Redesigning a minibinder against a bacterial IS200-like transposase domain

The target was a bacterial transposase IS200-like domain-containing protein.

Target sequence: MPQSLAKVYLHIVFSTKNRVPVIPEEFRPKAQAYFIQVGASLGSFTEVIFMMPDHINWLCALPRTITIADLVKNIKISSSIKYKELIHHNFEWQKGYGAFSVSQSKLEIVKKYIQNQPEHHRKIDFQTEYRRFLEEYQTEYDEKYVWD

Starting binder sequence: MKIEIIIYASEDSAIPDPDEEAIKLNAEIFLDGEVLIPPFAYFIPKSKKKNLKAAVLKLAEKIAEALADDYGDDAEYFLRDPDDGSLVRLEVAQ

The two are predicted to dock like this:
Amino acid sequence: MPQSLAKVYLHIVFSTKNRVPVIPEEFRPKAQAYFIQVGASLGSFTEVIFMMPDHINWLCALPRTITIADLVKNIKISSSIKYKELIHHNFEWQKGYGAFSVSQSKLEIVKKYIQNQPEHHRKIDFQTEYRRFLEEYQTEYDEKYVWD
Amino acid sequence: MKIEIIIYASEDSAIPDPDEEAIKLNAEIFLDGEVLIPPFAYFIPKSKKKNLKAAVLKLAEKIAEALADDYGDDAEYFLRDPDDGSLVRLEVAQ
């Protein structure tokens, strides 16, 4: 059989609906473990994840077999249903997301950034951080819709 | 429009705290016979195996509620039994 090899790392970022801080610290380990397990079932191995009260940073491998859109849609559906049960019946994710490629050489830097999310967000909010990502990746966006 | 939800269990998997083992449910969603959402996993505690039919129906209702945000009264929502093809109409609160 032929062997097709790919290593595609993504830093995926999205918030709760309207950035409502509904993810309590006490549920973070359980919520993160569930998210990792669903990702694995879709073929996406998690390098690191951190859930802030109002958003998620997820560093993962994109499998060859699905699109970014399918990966994110499926994990949002499964986790949203679970988190309404586990956390709060009004839990919802935003509809959009950001997905940013990460080279192997930058992998450890991004891991450390994600692991330090609580300290980082004592200084800046999610919106400021996300705009910095969009600028760094030279991603055009409409301010009116970027948070939808 | 008709939205059909198909759910079937696969091999046991460990789930996160506090459950010891899990059942992996696979859900796929069709709109008018075409794939709308390809299969995705949802994990439930293994203790739910004795009541699997009820757990499947509960998941289907939650999926339909989530989809109703986009499709509302324009769609009818059904759970399709993967073995015999029978349909259960799902009621979605608006």

All structures and binding effects described here were computed, not measured.

The first mutant carried K24→P in the binder's third strand, where the lysine grazed target S41. Compared with the starting design, which served as the reference, it produced looser predicted binding. No reliable pose emerged. Proline lacks a backbone NH and may have disturbed the strand.

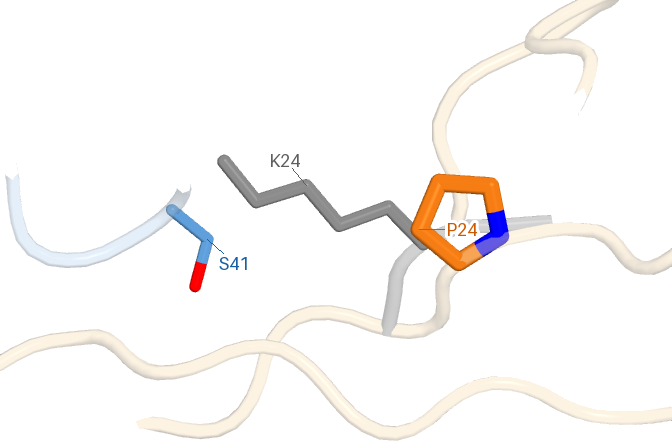
K24→P beside target S41, with the old side chain gray, the new one orange and target residues blue. Throughout, dashed lines are the polar contacts of just the one model drawn; some don't hold up in repeat predictions, and the text doesn't count them.

L36→I altered a fourth-strand residue with no lasting target contact. With it included, the binder was predicted to track the reference closely. Isoleucine made no steady contact either, so the interface probably had little to gain or lose.

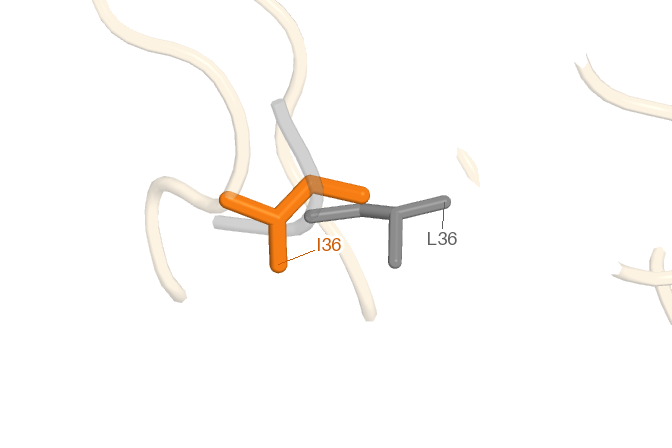
L36→I, with no target residue close enough to draw.

D69→P, in the binder's second helix, removed an aspartate lying near the like charge of target E92. In silico, affinity was on par with the reference. The proline had no steady partner, while binder Y42 gained contact with target Y34. The repulsion had apparently mattered little.

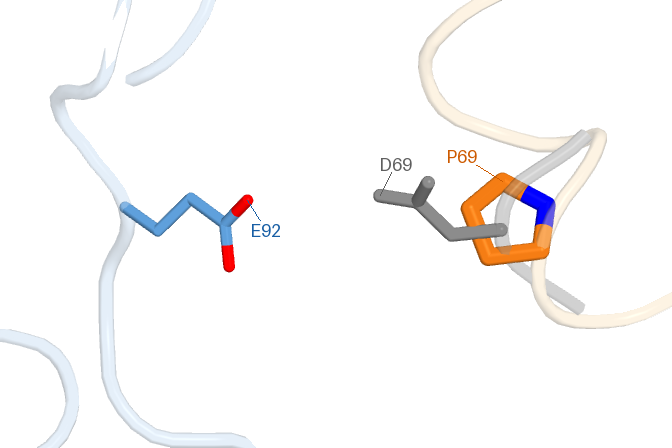
D69→P near target E92.

The next mutant combined L36→Q, F43→A and D69→L. Binder L36 had no steady partner and D69 lay near target E92, whereas F43, in the fifth strand, rested against target Y34, Q37 and V38 and hydrogen-bonded through its backbone to Y34 and K82. The result was a looser predicted binder than the reference, with no dependable pose. Losing the phenyl ring was a plausible cause, though it was not tested alone.

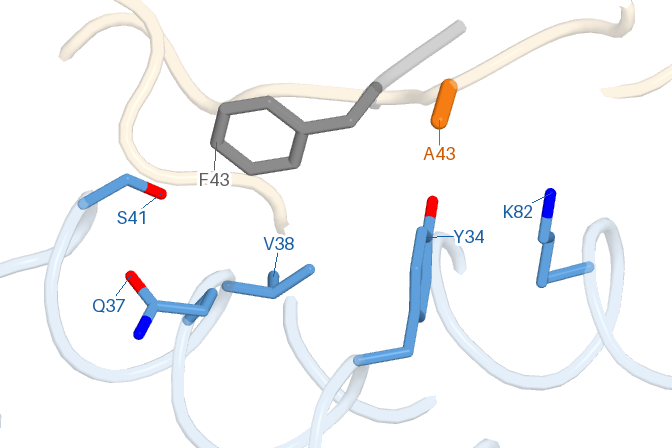
F43→A among target Y34, Q37, V38, S41 and K82.

I37→K replaced a fourth-strand isoleucine that brushed target K73, N74 and I77. It produced modelled binding equivalent to the reference. The lysine formed a salt bridge with target D70, perhaps gaining no more than the charges paid to shed water.

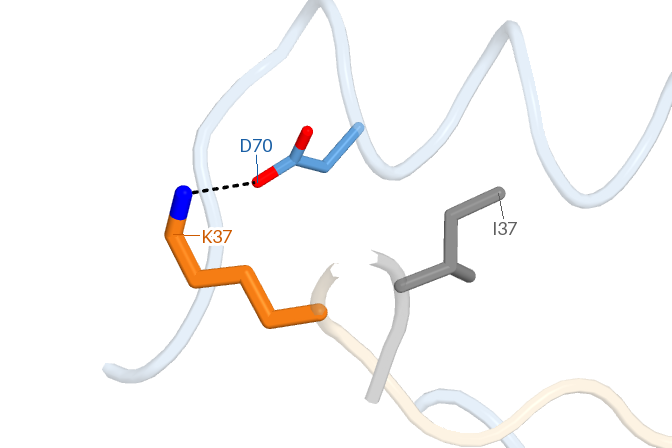
I37→K near target D70, with the old binder laid onto the new pose.

D17→Y changed a loop aspartate that only skimmed target K30. With this replacement, the binder was expected to outbind the reference, and it became the new reference. The tyrosine lay against target Y34 and K82 and hydrogen-bonded to K82. Its larger ring probably covered surface that the short aspartate could not reach.

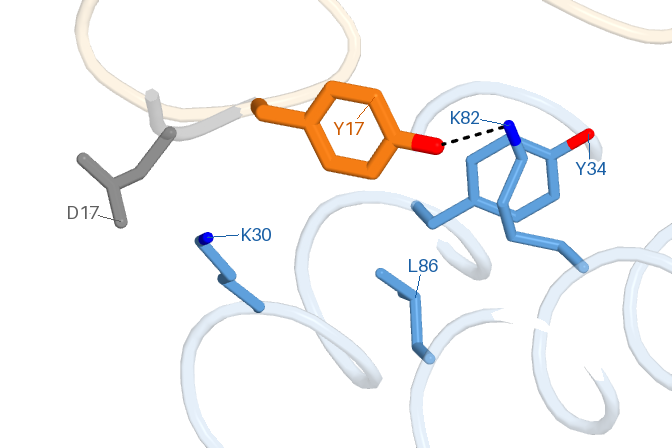
D17→Y with target K30, Y34, K82 and L86.

A14→D, F43→H and L59→A came together. Binder A14, in the second strand, lightly touched target Q37; F43 held its place against target Y34, Q37 and V38; and L59, in the second helix, grazed target I81. Computed affinity declined sharply relative to the reference, and the pose was uncertain. A more polar ring at 43 may have suited that patch poorly, but the added charge or the shortened helix residue could also have been responsible.

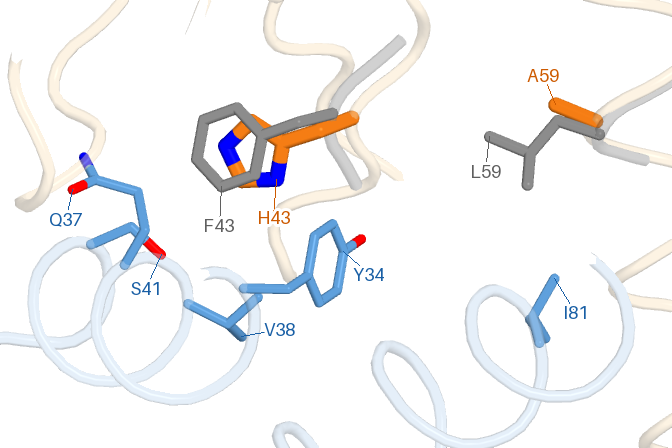
F43→H and L59→A on the earlier design's pose, with target Y34, Q37, V38, S41 and I81.

P39→N replaced a loop proline in faint contact with target L42 and N74. The mutant was a far tighter predicted binder and became the reference. The asparagine only brushed target S41, L42 and N74. Binder Y42 gained packing on target Y34, and binder D69 no longer lay near target E92. These modest changes did not explain so large a gain, though removing the proline may have let the loop settle better.

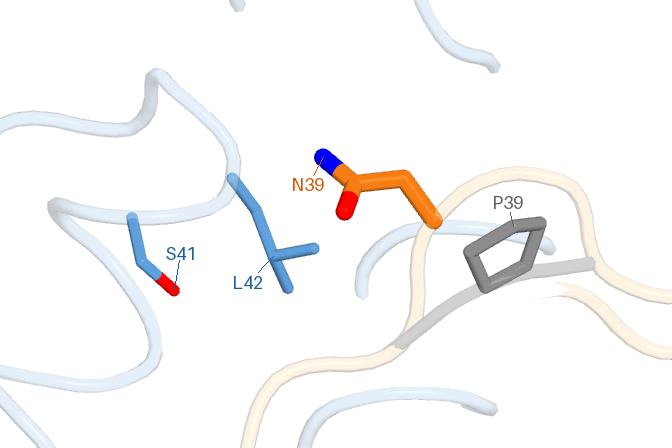
P39→N beside target S41 and L42.

K62→I changed a second-helix lysine that leaned on target I81. It produced far looser predicted binding than the reference. Yet the isoleucine still packed against I81, binder N39 and F40 gained contacts with target N74, and binder D70 formed a salt bridge with target K73. The contacts did not account for the loss. Possibly a β-branched residue suited this helix poorly.

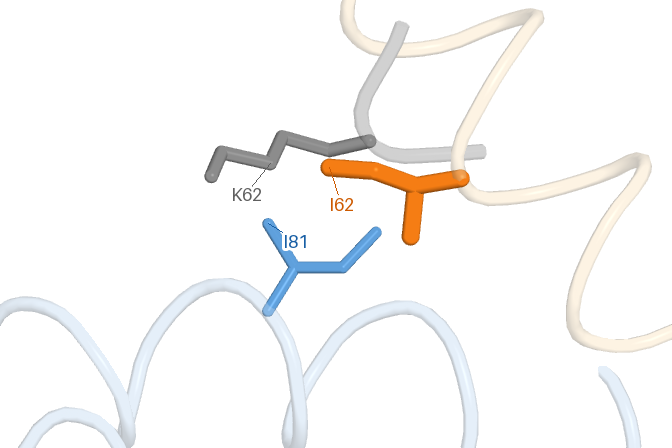
K62→I against target I81.

N39→Q, F40→Y and Y42→F were made together. Binder N39 skimmed target S41, L42 and N74; in the fifth strand, F40 sat on target I77 and S78, and Y42 on target Y34, I81 and K82. With all three included, the binder was predicted to underperform the reference badly, and it had no convincing pose. Each change amounted to one methylene or hydroxyl, suggesting a closely fitted segment, although no single culprit could be identified.

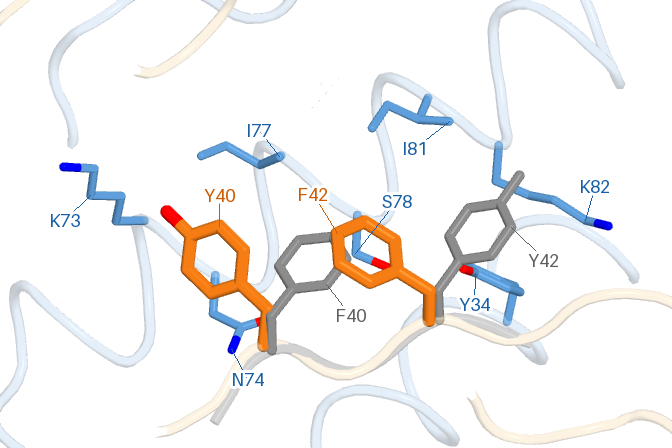
F40→Y and Y42→F with target Y34, N74, I77, S78, I81 and K82.

A41→P altered a fifth-strand alanine whose backbone hydrogen-bonded to target S78. In silico, affinity matched the reference. The proline kept that bond, presumably through its carbonyl, and nestled against target S41 and L42, while binder N39 gained a hydrogen bond to the backbone of target S41. The ring evidently fitted, but the extra contacts did not earn it a place in the reference.

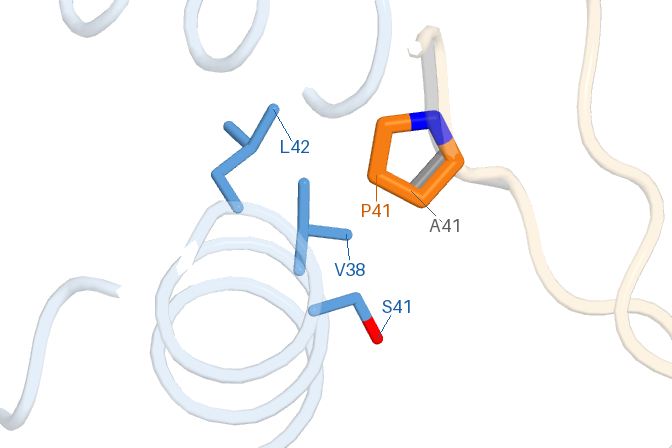
A41→P near target V38, S41 and L42.

Another mutant joined K24→P, I37→V and I63→V. Binder K24 grazed target S41, I37 packed against target K73, and I63, in the second helix, brushed target I81. It was modelled as a far looser binder than the reference. P24 had no steady contact, V37 only skimmed target N74, and V63 still brushed I81. The proline had been unfavorable alone and probably contributed again, perhaps compounded by the lost packing at 37.

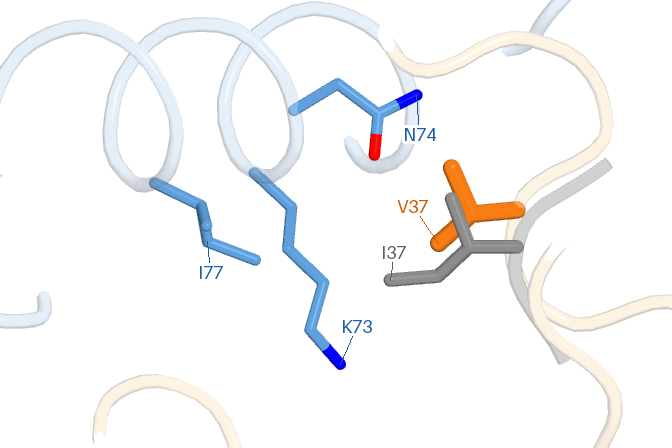
I37→V near target K73, N74 and I77.

P16→I replaced a second-strand proline resting on target Y34 and Q37. It produced equivalent predicted binding, so the reference stayed. The isoleucine lay against target A33 and Y34, and binder Y17 reached target P29. One nonpolar contact seemed to have been traded for another.

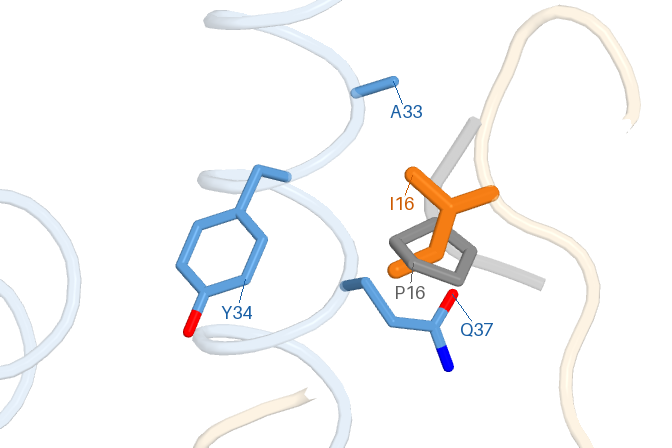
P16→I with target A33, Y34 and Q37.

A14→I, P16→I and A41→P were then combined. Binder A14 barely reached target Q37, P16 rested on target Y34 and Q37, and the backbone of A41 bonded to target S78. With these included, the binder was expected to outbind the reference, and all three were carried forward. I14 packed against target Q37, I16 against target A33 and Q37, and P41 against target S41 and L42 while keeping the S78 bond. Binder Y17 gained contact with target A33 and N39 bonded to the target S41 backbone, while F43 lost contact with S41. Since the replacements at 16 and 41 had each been neutral alone, the gain could have come from the larger side chain at 14 or from the combination.

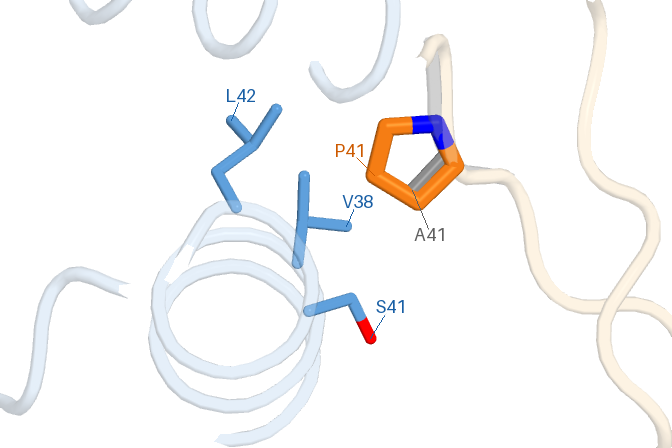
A41→P in the combined mutant, with target V38, S41 and L42.

N39→W, Y42→L and K58→R followed. Binder N39 hydrogen-bonded to the target S41 backbone, Y42 lay on target Y34, I81 and K82, and K58, in the second helix, formed a salt bridge with target E85. Computed affinity fell far below the reference, with no trustworthy pose. Arginine preserved the charge, so crowding at 39 or loss of the ring at 42 seemed likelier causes, though neither was isolated.

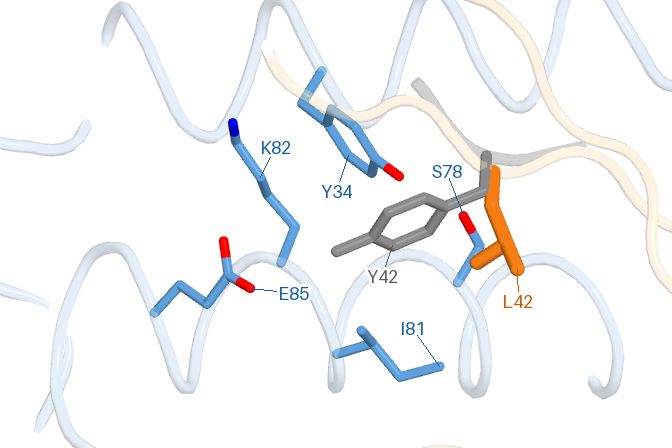
Y42→L with target Y34, S78, I81, K82 and E85.

I16→T, Y17→F and E20→Y were evaluated together. Binder I16 touched target A33 and Q37, Y17 touched target P29 and A33, and E20, in the third strand, paired with target K30. The mutant was predicted to bind about as tightly as the reference and was not adopted. T16 had no steady contact, F17 covered target A33, Y34 and Q37, and Y20 grazed target Y34 and K82. Binder I15 took over from I14 at target Q37, P18 met target A33, and D19 paired with target K30. Neighbors apparently compensated for the lost contacts.

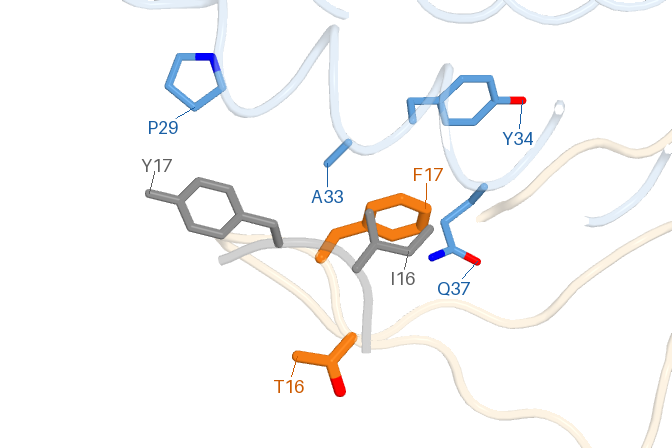
I16→T and Y17→F with target P29, A33, Y34 and Q37.

The best design carried A14→I, P16→I, D17→Y, P39→N and A41→P. It was predicted to bind far better than the start, with a confidently modelled interface.

Final binder sequence: MKIEIIIYASEDSIIIYPDEEAIKLNAEIFLDGEVLIPNFPYFIPKSKKKNLKAAVLKLAEKIAEALADDYGDDAEYFLRDPDDGSLVRLEVAQ

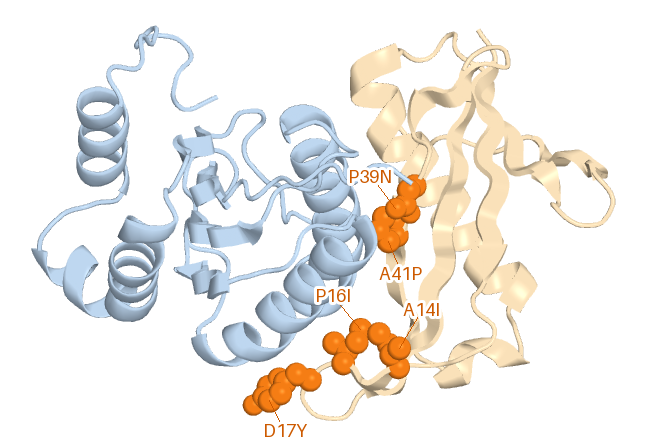
The final complex, with the target pale blue, the binder pale orange and the changed side chains as orange spheres.

The predictions favored a binder that covered the target's helical face with residues 39 to 43. That meant asparagine rather than proline at 39, beside target S41; phenylalanine at 40, on I77 and S78; alanine or proline at 41, with a backbone bond to S78; tyrosine at 42, on Y34, I81 and K82; and phenylalanine at 43, on Y34, Q37 and V38. Every mutant altering those three aromatics fared worse, though each also carried other replacements.

Nearby, the predictions favored an aromatic ring at binder 17 and accommodated isoleucines at 14 and 16, together covering target P29, A33 and Q37, although this region tolerated rearrangement. Binder E20 and K58 supplied partners for target K30 and E85, and lysine was preferred at 62, against target I81. The changes to avoid were proline at binder 24, isoleucine at 62, and several simultaneous replacements within the 39 to 43 segment. Adding a salt bridge at 37 or removing a like charge at 69 brought no predicted benefit.